User: A tryptophan sits on a strand in the site of interest on this bacterial target, a transcription factor zinc-finger domain-containing protein.

The target sequence: MMVWKKVEAGTLPTEAPVKLWAGNGRGEPCTACEQPILKSQAEYEPQYDGRAPIRLHVGCHGLWEAERRRRGYLPDD

The starting nanobody: QLQLVESGGGLVQAGGSMRLSCAASRNIYSYTVGWHRQAPGKQRELVAKIGLVSFEYADSVKGRFTISRDNTKNTVYLQMNSLKVEDTAVYYCAARSSRTGDPYWGQGTQVTVSS

Predicted structure:
Amino acid sequence: MMVWKKVEAGTLPTEAPVKLWAGNGRGEPCTACEQPILKSQAEYEPQYDGRAPIRLHVGCHGLWEAERRRRGYLPDD
Amino acid sequence: QLQLVESGGGLVQAGGSMRLSCAASRNIYSYTVGWHRQAPGKQRELVAKIGLVSFEYADSVKGRFTISRDNTKNTVYLQMNSLKVEDTAVYYCAARSSRTGDPYWGQGTQVTVSS
């Protein structure tokens, strides 16, 4: 629900990220759910040219990629 | 066919840093990609992997190594910091298709950490 709405609103991008990094959270807000990504939690950081990187919980990242797939934005293998 | 070519290995002093690169011959966006290593006399072990729904680091490298990828270059990186003699191994790039499950391996690059 939250991820879907943020994609629709343009807060989460639809294009594939230029770079992808992952690691432990640093206490920064998740772009999708707006809750902190705790140091005990995993964090994905999709990065774009000309845009600050977004930060996502693993679950939020999965939902975001699923929404991008539903909309036809995932590249083929 | 997907081909993977590692580069960036070599000799480095303990405490140093090194970055390995793995160039893929095709788009790998939906692949789970990663690095394994094999020290002499030991079994090959996972070092790090990153996919769309999960990632993993071996406990022995957490906080020191970082996996990332550049989707515009179809390239996967392993940044290795605070290297130890125990990190000496041949490092292999690996990718697994999310669609077919087929695994692909590079030929490996030697990393030697001297004290």
């Amino acid at each position: 629900m939250m991820v879907w709405k943020k994609v629709e609103a343009g807060t989460l991008p639809t294009e594939a990220p230029v770079k992808l990094w992952a690691g432990n959270g640093r206490g920064e807000p998740c772009t999708a759910c707006e809750q902190p990504i705790l140091k005990s939690q995993a964090e994905y950081e999709p990065q774009y040219d000309g845009r600050a990187p977004i930060r996502l919980h693993v679950g939020c990242h999965g939902l975001w990629e699923a929404e991008r797939r539903r909309r036809g934005y995932l590249p083929d293998d | 066919q997907l081909q993977l070519v590692e580069s960036g290995g070599g000799l480095v002093q303990a405490g140093g840093s090194m970055r390995l690169s793995c160039a893929a011959s095709r788009n790998i966006y939906s692949y789970t990609v990663g690095w394994h290593r094999q020290a002499p006399g030991k079994q090959r072990e996972l070092v790090a992997k990153i996919g769309l729904v999960s990632f993993e680091y071996a406990d022995s490298v957490k906080g020191r190594f970082t996996i990332s990828r550049d989707n515009t270059k179809n390239t996967v990186y392993l940044q290795m910091n605070s290297l130890k003699v125990e990190d000496t191994a041949v490092y292999y790039c690996a990718a697994r298709s999310s669609r077919t499950g087929d695994p692909y391996w590079g030929q490996g690059t030697q990393v030697t950490v001297s004290s």

How do they meet?

Expert: The structures and binding effects here are all predictions, so experiments might show something different. With each chain numbered sequentially, the binder's CDR2 lies against the target's L20 to G23, including that tryptophan, W21, and against Y44 and the helix bearing H61 and E65. The binder's framework pairs backbone to backbone with target V18 and L20, while CDR1 reaches the target's P17, helix and C-terminal tail. Each mutant is compared with the template, meaning the best design so far.

User: Comment on whether S30→Y with S54→G in the binder favours or disfavours binding.

Expert: The pair is predicted to disfavour binding. In the template, S30 in CDR1 grazes target P75 and D77, and the backbone of S54 in CDR2 hydrogen-bonds to target Y44. The mutant cannot be placed reliably, and neither substitution can be singled out.

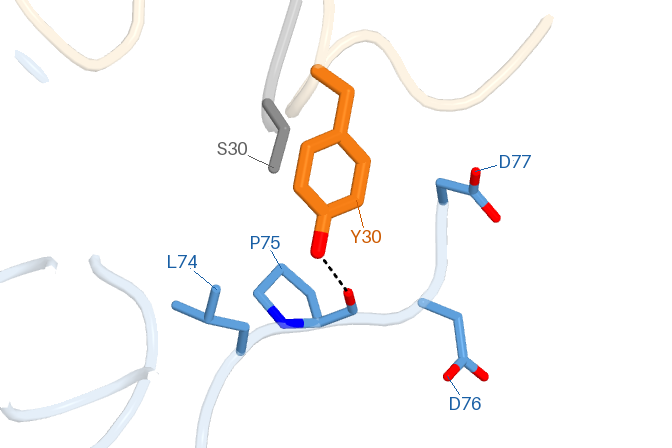
S30→Y near target L74, P75 and D77, with the old side chain gray, the new one orange and target residues blue. Throughout, dashed lines are the polar contacts of just the one model drawn; the discussion ignores those that don't recur across predictions.

User: Is the mutant with F55→R and R99→Q worse at binding than the template?

Expert: Yes, it is predicted to be far worse. F55 in CDR2 rests on target A22, G23, A42 and Y44, while R99 in CDR3 only brushes target D77. No dependable pose emerges. A charge on that largely nonpolar patch may be costly, though the two effects are not separated.

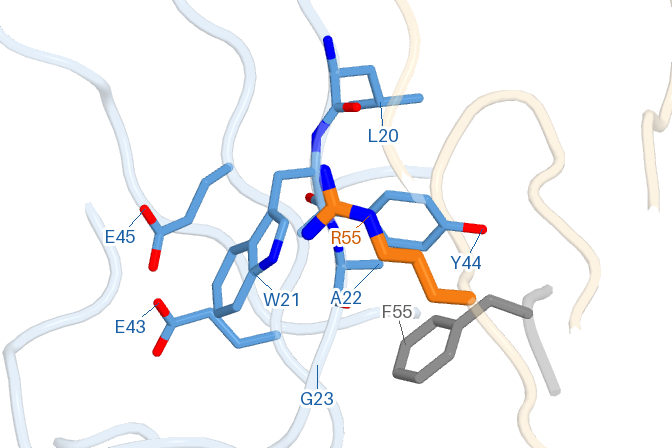
F55→R laid onto the template's pose, near target W21, A22, G23 and Y44.

User: Would Y31→D strengthen the binder's grip?

Expert: Yes, it strengthens predicted binding, and this mutant becomes the template. Y31 in CDR1 leans on target D77, whereas D31 has no lasting target contact, and binder I50 also loses target W21. The contacts do not explain the gain.

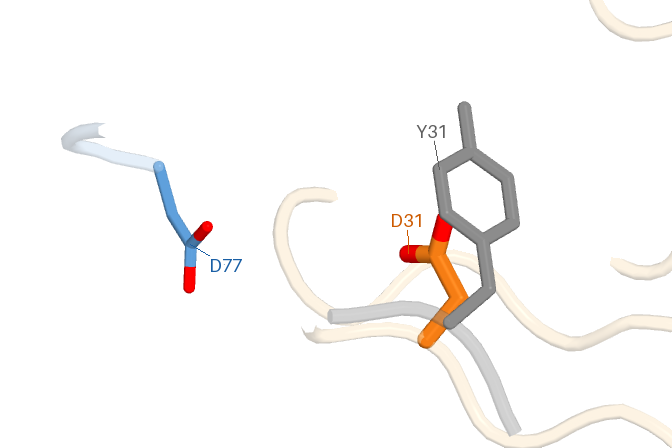
Y31→D beside target D77.

User: Does L52→I favour or disfavour binding?

Expert: It disfavours binding in the model. Both residues at this CDR2 position hydrogen-bond through their backbone to target H61 and lie against target E65. Isoleucine branches closer to the backbone, but the unchanged contacts offer no explanation.

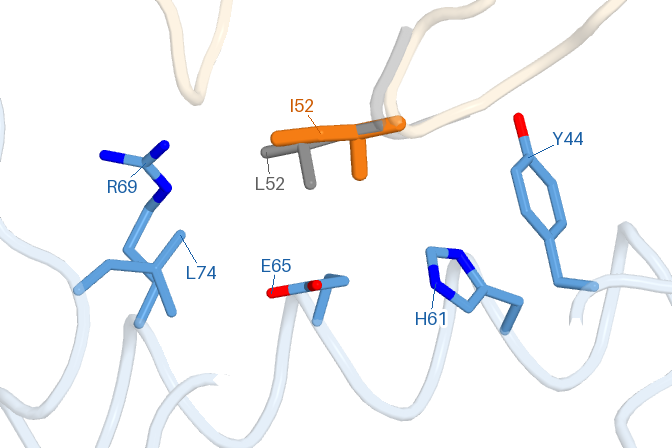
L52→I among target Y44, H61 and E65.

User: Is the L52→S mutant worse at binding than the template?

Expert: Yes, its computed binding is much worse. With serine in place of the leucine beside target H61 and E65, the binder has no trustworthy placement. Serine could still offer the backbone hydrogen bond, so the missing nonpolar bulk probably matters.

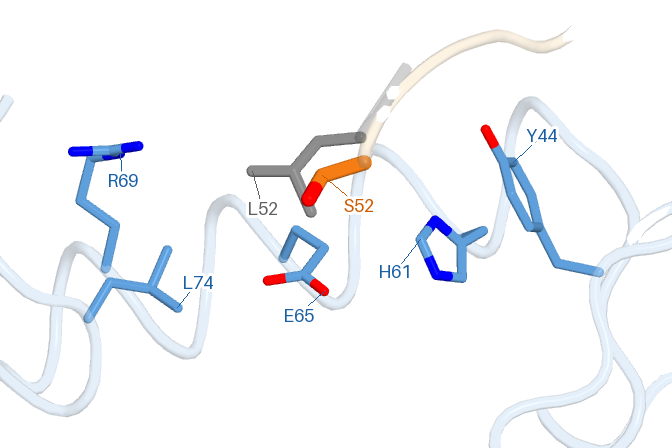
L52→S among target Y44, H61 and E65.

User: Would F55→L strengthen the grip?

Expert: No, it greatly weakens the predicted grip. In this template, F55 covers target A22, G23, A42, E43, Y44 and V58; leucine keeps only A22, A42 and Y44. Binder I50 also loses target A22, although framework S68 gains target W21. Hydrophobicity alone seems insufficient where a broad, flat ring fits.

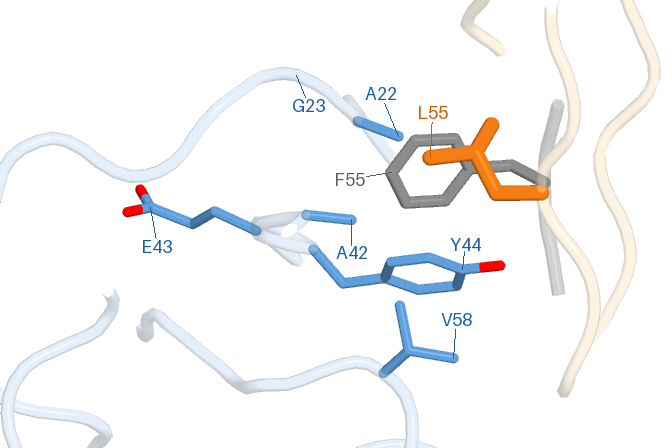
F55→L with target A22, G23, A42, E43, Y44 and V58.

User: Comment on whether S30→G favours or disfavours binding.

Expert: It is expected to disfavour binding strongly. S30 now hydrogen-bonds to target R69 in the template, and the glycine mutant has no reliable pose. Removing the side chain may leave a gap and loosen CDR1.

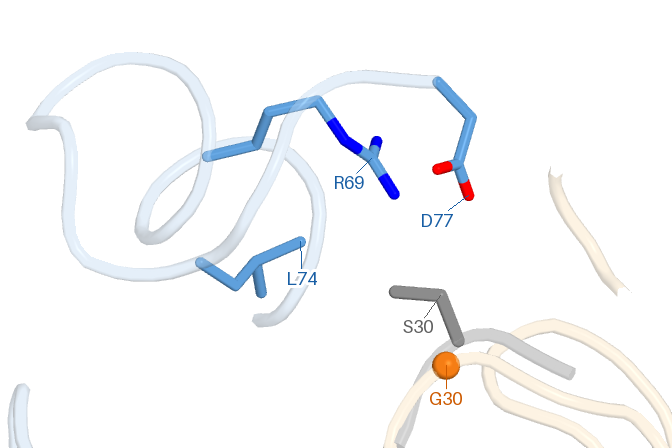
S30→G near target R69, L74 and D77.

User: Does the Y29→K mutant bind worse than the template?

Expert: Yes, far worse by prediction. Y29 in CDR1 nestles against target A16, P17, E65 and L74 and hydrogen-bonds to E65 and R68. With lysine, the placement becomes uncertain. A flexible, charged chain probably cannot replace a ring that supplies both packing and a well-positioned hydroxyl.

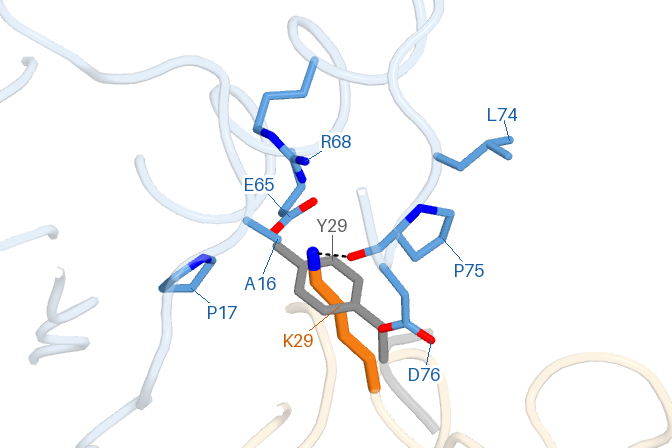
Y29→K among target A16, P17, E65 and R68.

User: Would Y29→V tighten the hold on the target?

Expert: No, the modelled hold is much weaker, and no convincing complex forms. Valine is likely too short to span the space from target P17 to E65, and it has no hydroxyl for E65 and R68. Lysine's charge is therefore unlikely to be the whole story.

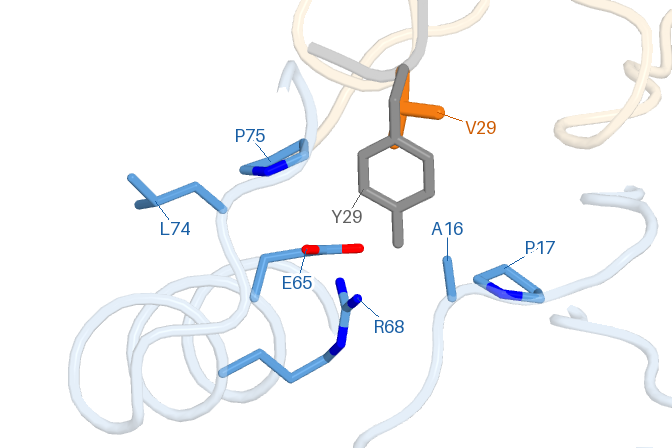
Y29→V among target P17, E65, R68 and L74.

User: Does F55→N favour or disfavour binding?

Expert: It heavily disfavours predicted binding, leaving the pose unresolved. Small, polar asparagine presumably cannot cover the target surface around A22 and Y44 as phenylalanine does, consistent with the leucine result.

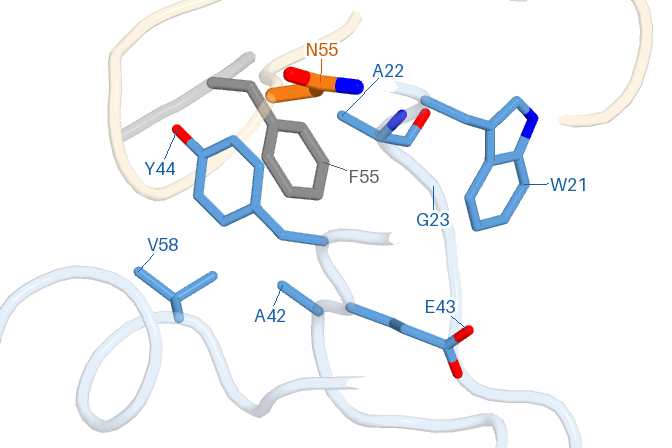
F55→N laid onto the template's pose, near target A22, A42, Y44 and V58.

User: Is the mutant with L52→F and S98→I worse than the template?

Expert: Yes, it is computed to bind far worse. L52 sits against the target helix at E65, and S98 in CDR3 skims target D77. Both replacements are bulkier and might crowd their surroundings, but the mutant's pose is uncertain and the blame cannot be divided.

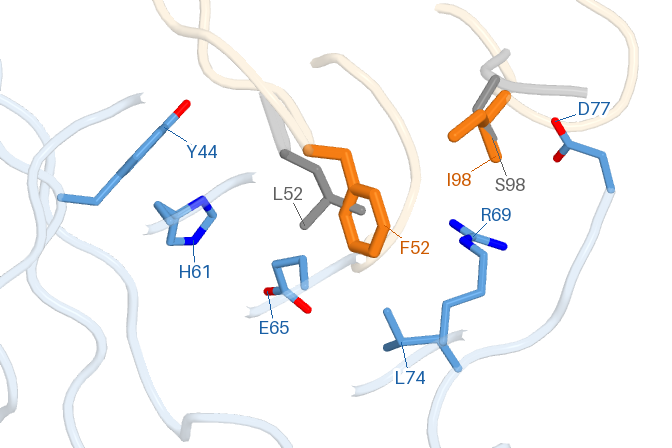
L52→F and S98→I with target H61, E65 and D77.

User: Would Y29→D with L52→H strengthen the grip?

Expert: No, the expected grip weakens sharply, with no credible pose. Both original residues touch target E65. Aspartate may repel that glutamate and histidine may be too polar to replace leucine, though neither is tested alone.

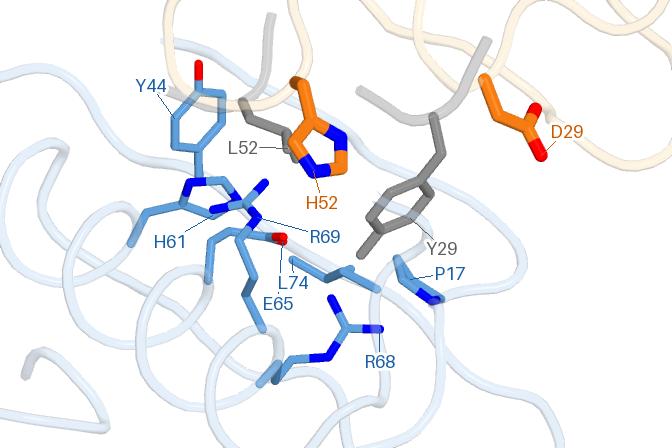
Y29→D and L52→H with target P17, H61, E65 and R68.

User: Comment on whether R99→Y favours or disfavours binding.

Expert: It disfavours modelled binding. In this template R99 rests against target D77, while tyrosine makes no steady contact, and framework T72 loses target V18. The target's acidic tail plausibly prefers a positive neighbour.

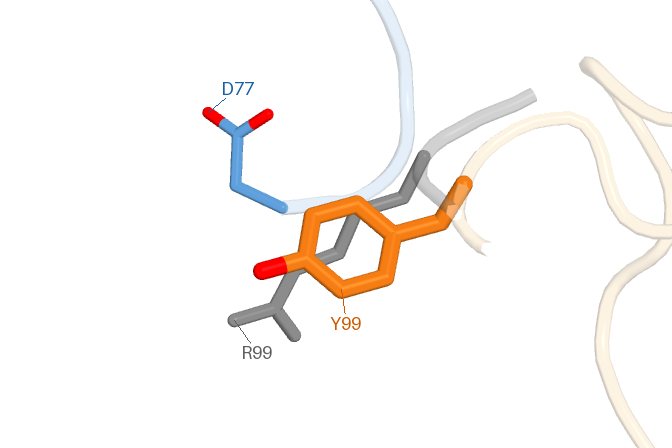
R99→Y beside target D77.

User: Is the S98→G mutant a worse binder than the template?

Expert: Yes, it is predicted to be much worse, and cannot be positioned with confidence. S98 hardly reaches target D77, so direct contact explains little. Glycine may make CDR3 too flexible.

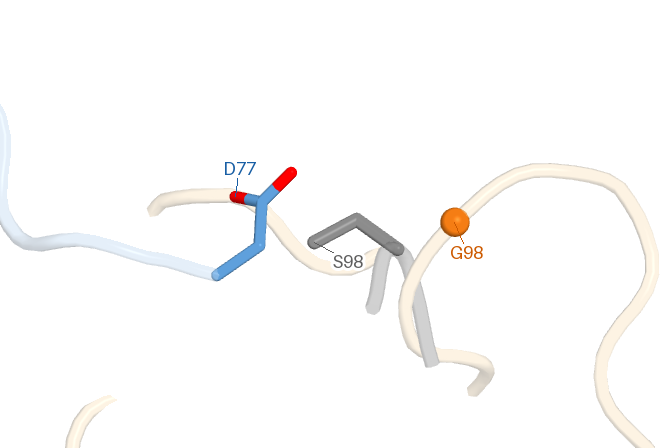
S98→G beside target D77.

User: Would I50→E with V53→L strengthen the grip?

Expert: No, the computed grip is far weaker. In CDR2, I50 lies on target L20, A22 and Y44, while V53 just brushes target Y44 and V58. The mutant has no clear pose. Burying glutamate on a nonpolar surface is a plausible cause, but the leucine may contribute.

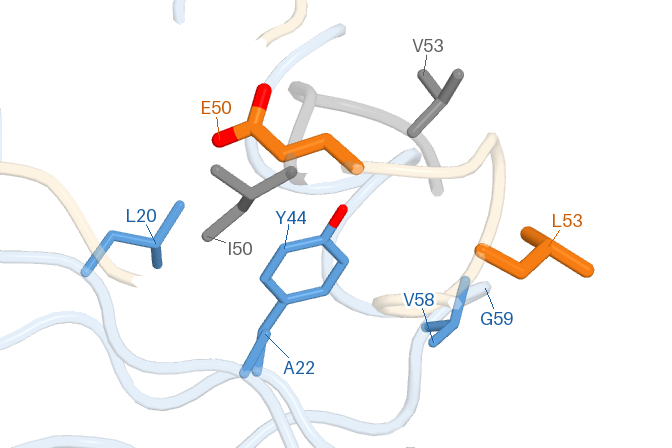
I50→E and V53→L laid onto the template's pose, near target L20, A22, Y44 and V58.

User: Does S30→L with L52→I favour or disfavour binding?

Expert: The pair favours predicted binding, and both substitutions join D31 in the template. Position 30 trades its hydrogen bond to target R69 for packing against target L74 and D77. I52 keeps the backbone bond to target H61 and the E65 contact, and now also packs against H61. Meanwhile, binder Y29 loses target L74, and binder I50 loses target Y44.

Since L52→I alone is a setback, L30 probably drives the gain, by itself or together with I52. The serine's hydrogen bond appears dispensable when a larger side chain meets the tail.

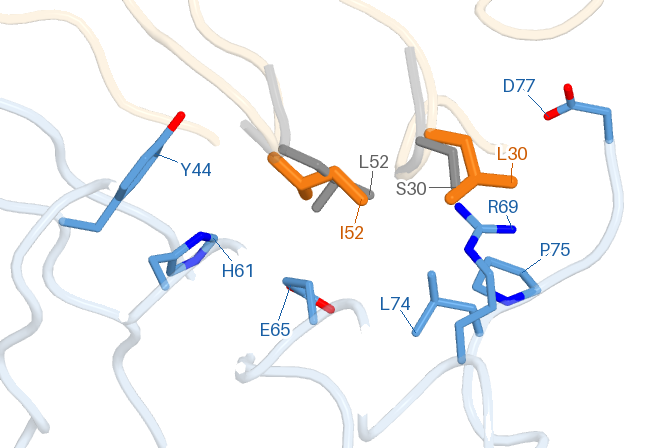
S30→L and L52→I with target H61, E65, R69, L74 and D77.

User: Is the R99→F mutant worse at binding than this template?

Expert: Yes, far worse in the model. R99 here forms a salt bridge with target D77, which phenylalanine cannot make, and the mutant lacks a reliable placement. As with tyrosine, a ring seems a poor substitute for the charge.

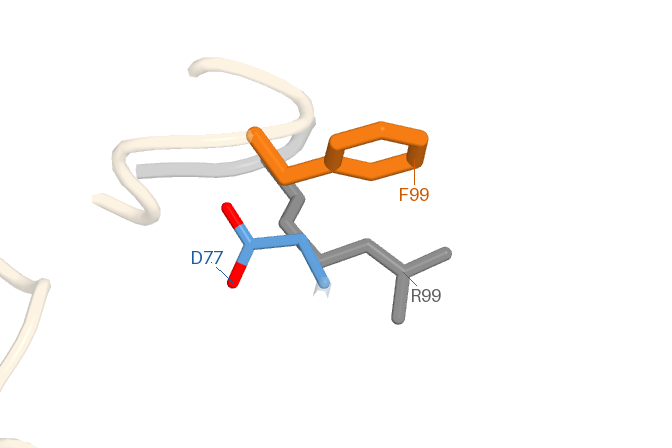
R99→F beside target D77.

User: Would I52→K strengthen the grip?

Expert: No, it is predicted to weaken the grip severely. I52 fits against target H61 and E65. Lysine might seem a natural partner for that glutamate, yet no dependable pose results. The position appears to need compact nonpolar packing more than an opposite charge.

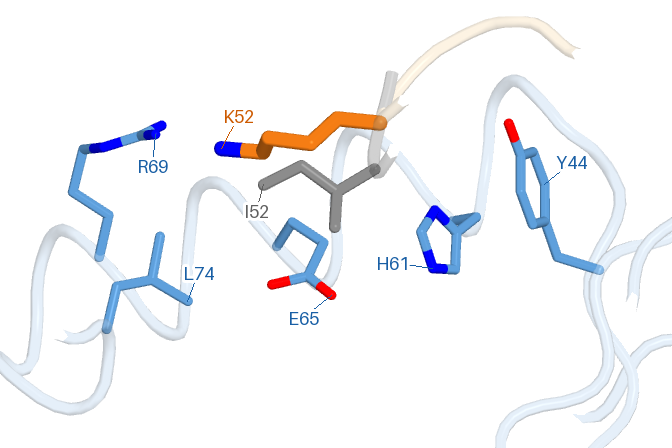
I52→K among target H61, E65 and R69.

User: Comment on whether V53→Y favours or disfavours binding.

Expert: It favours computed binding and is carried into the template. Valine only grazes target Y44 and V58, whereas tyrosine settles on target G62. Glycine has no side chain, so it likely leaves a flat spot on the helix that a ring can cover.

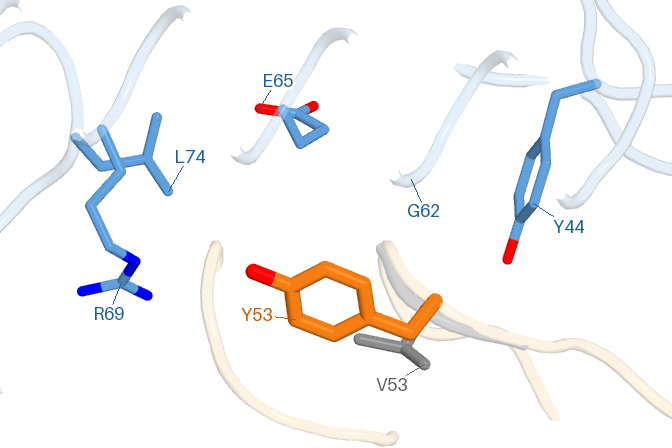
V53→Y with target Y44, G62 and E65.

User: Which design is best overall?

Expert: The one carrying S30→L, Y31→D, L52→I and V53→Y. It is predicted to bind far better than the starting nanobody, and its interface is modelled with confidence.

Its sequence: QLQLVESGGGLVQAGGSMRLSCAASRNIYLDTVGWHRQAPGKQRELVAKIGIYSFEYADSVKGRFTISRDNTKNTVYLQMNSLKVEDTAVYYCAARSSRTGDPYWGQGTQVTVSS

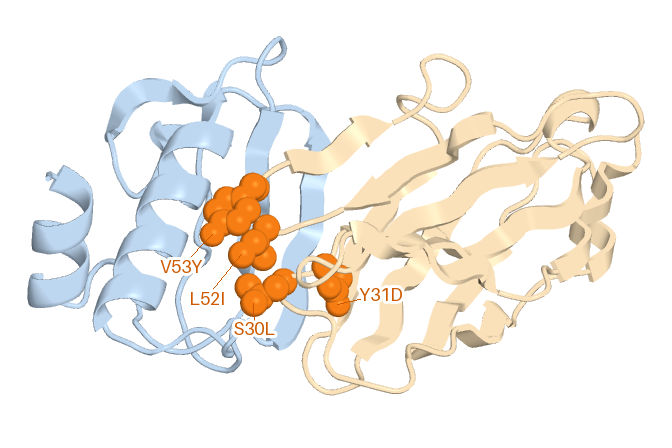
The whole final complex, with the target pale blue, the binder pale orange and side chains that differ from the start as orange spheres.

User: What does this target want from a binder?

Expert: The predictions favour two aromatic anchors on the binder: Y29, packed by target P17 and hydrogen-bonded to E65 and R68, and F55, spread over target A22, G23, A42 and Y44. Around them they favour medium-sized nonpolar side chains, with I50 on target L20 and A22, and L30 on target L74 and P75 in combination with I52 against the helix. Binder Y53 covers target G62, and a positive R99 suits target D77. At binder position 31, aspartate is preferred to tyrosine, for no evident contact reason.

Backbone hydrogen bonds underlie all this, from binder G51 and S54 to target Y44, from binder I52 to target H61, and from framework R69 and N71 to target L20 and V18.

The predictions argue against replacing either anchor with a smaller or charged residue, putting serine or lysine at binder position 52, introducing glycine at 30 or 98, or exchanging R99 for an aromatic ring. A charge at binder position 50 is also suspect, though that evidence comes only from a double mutant.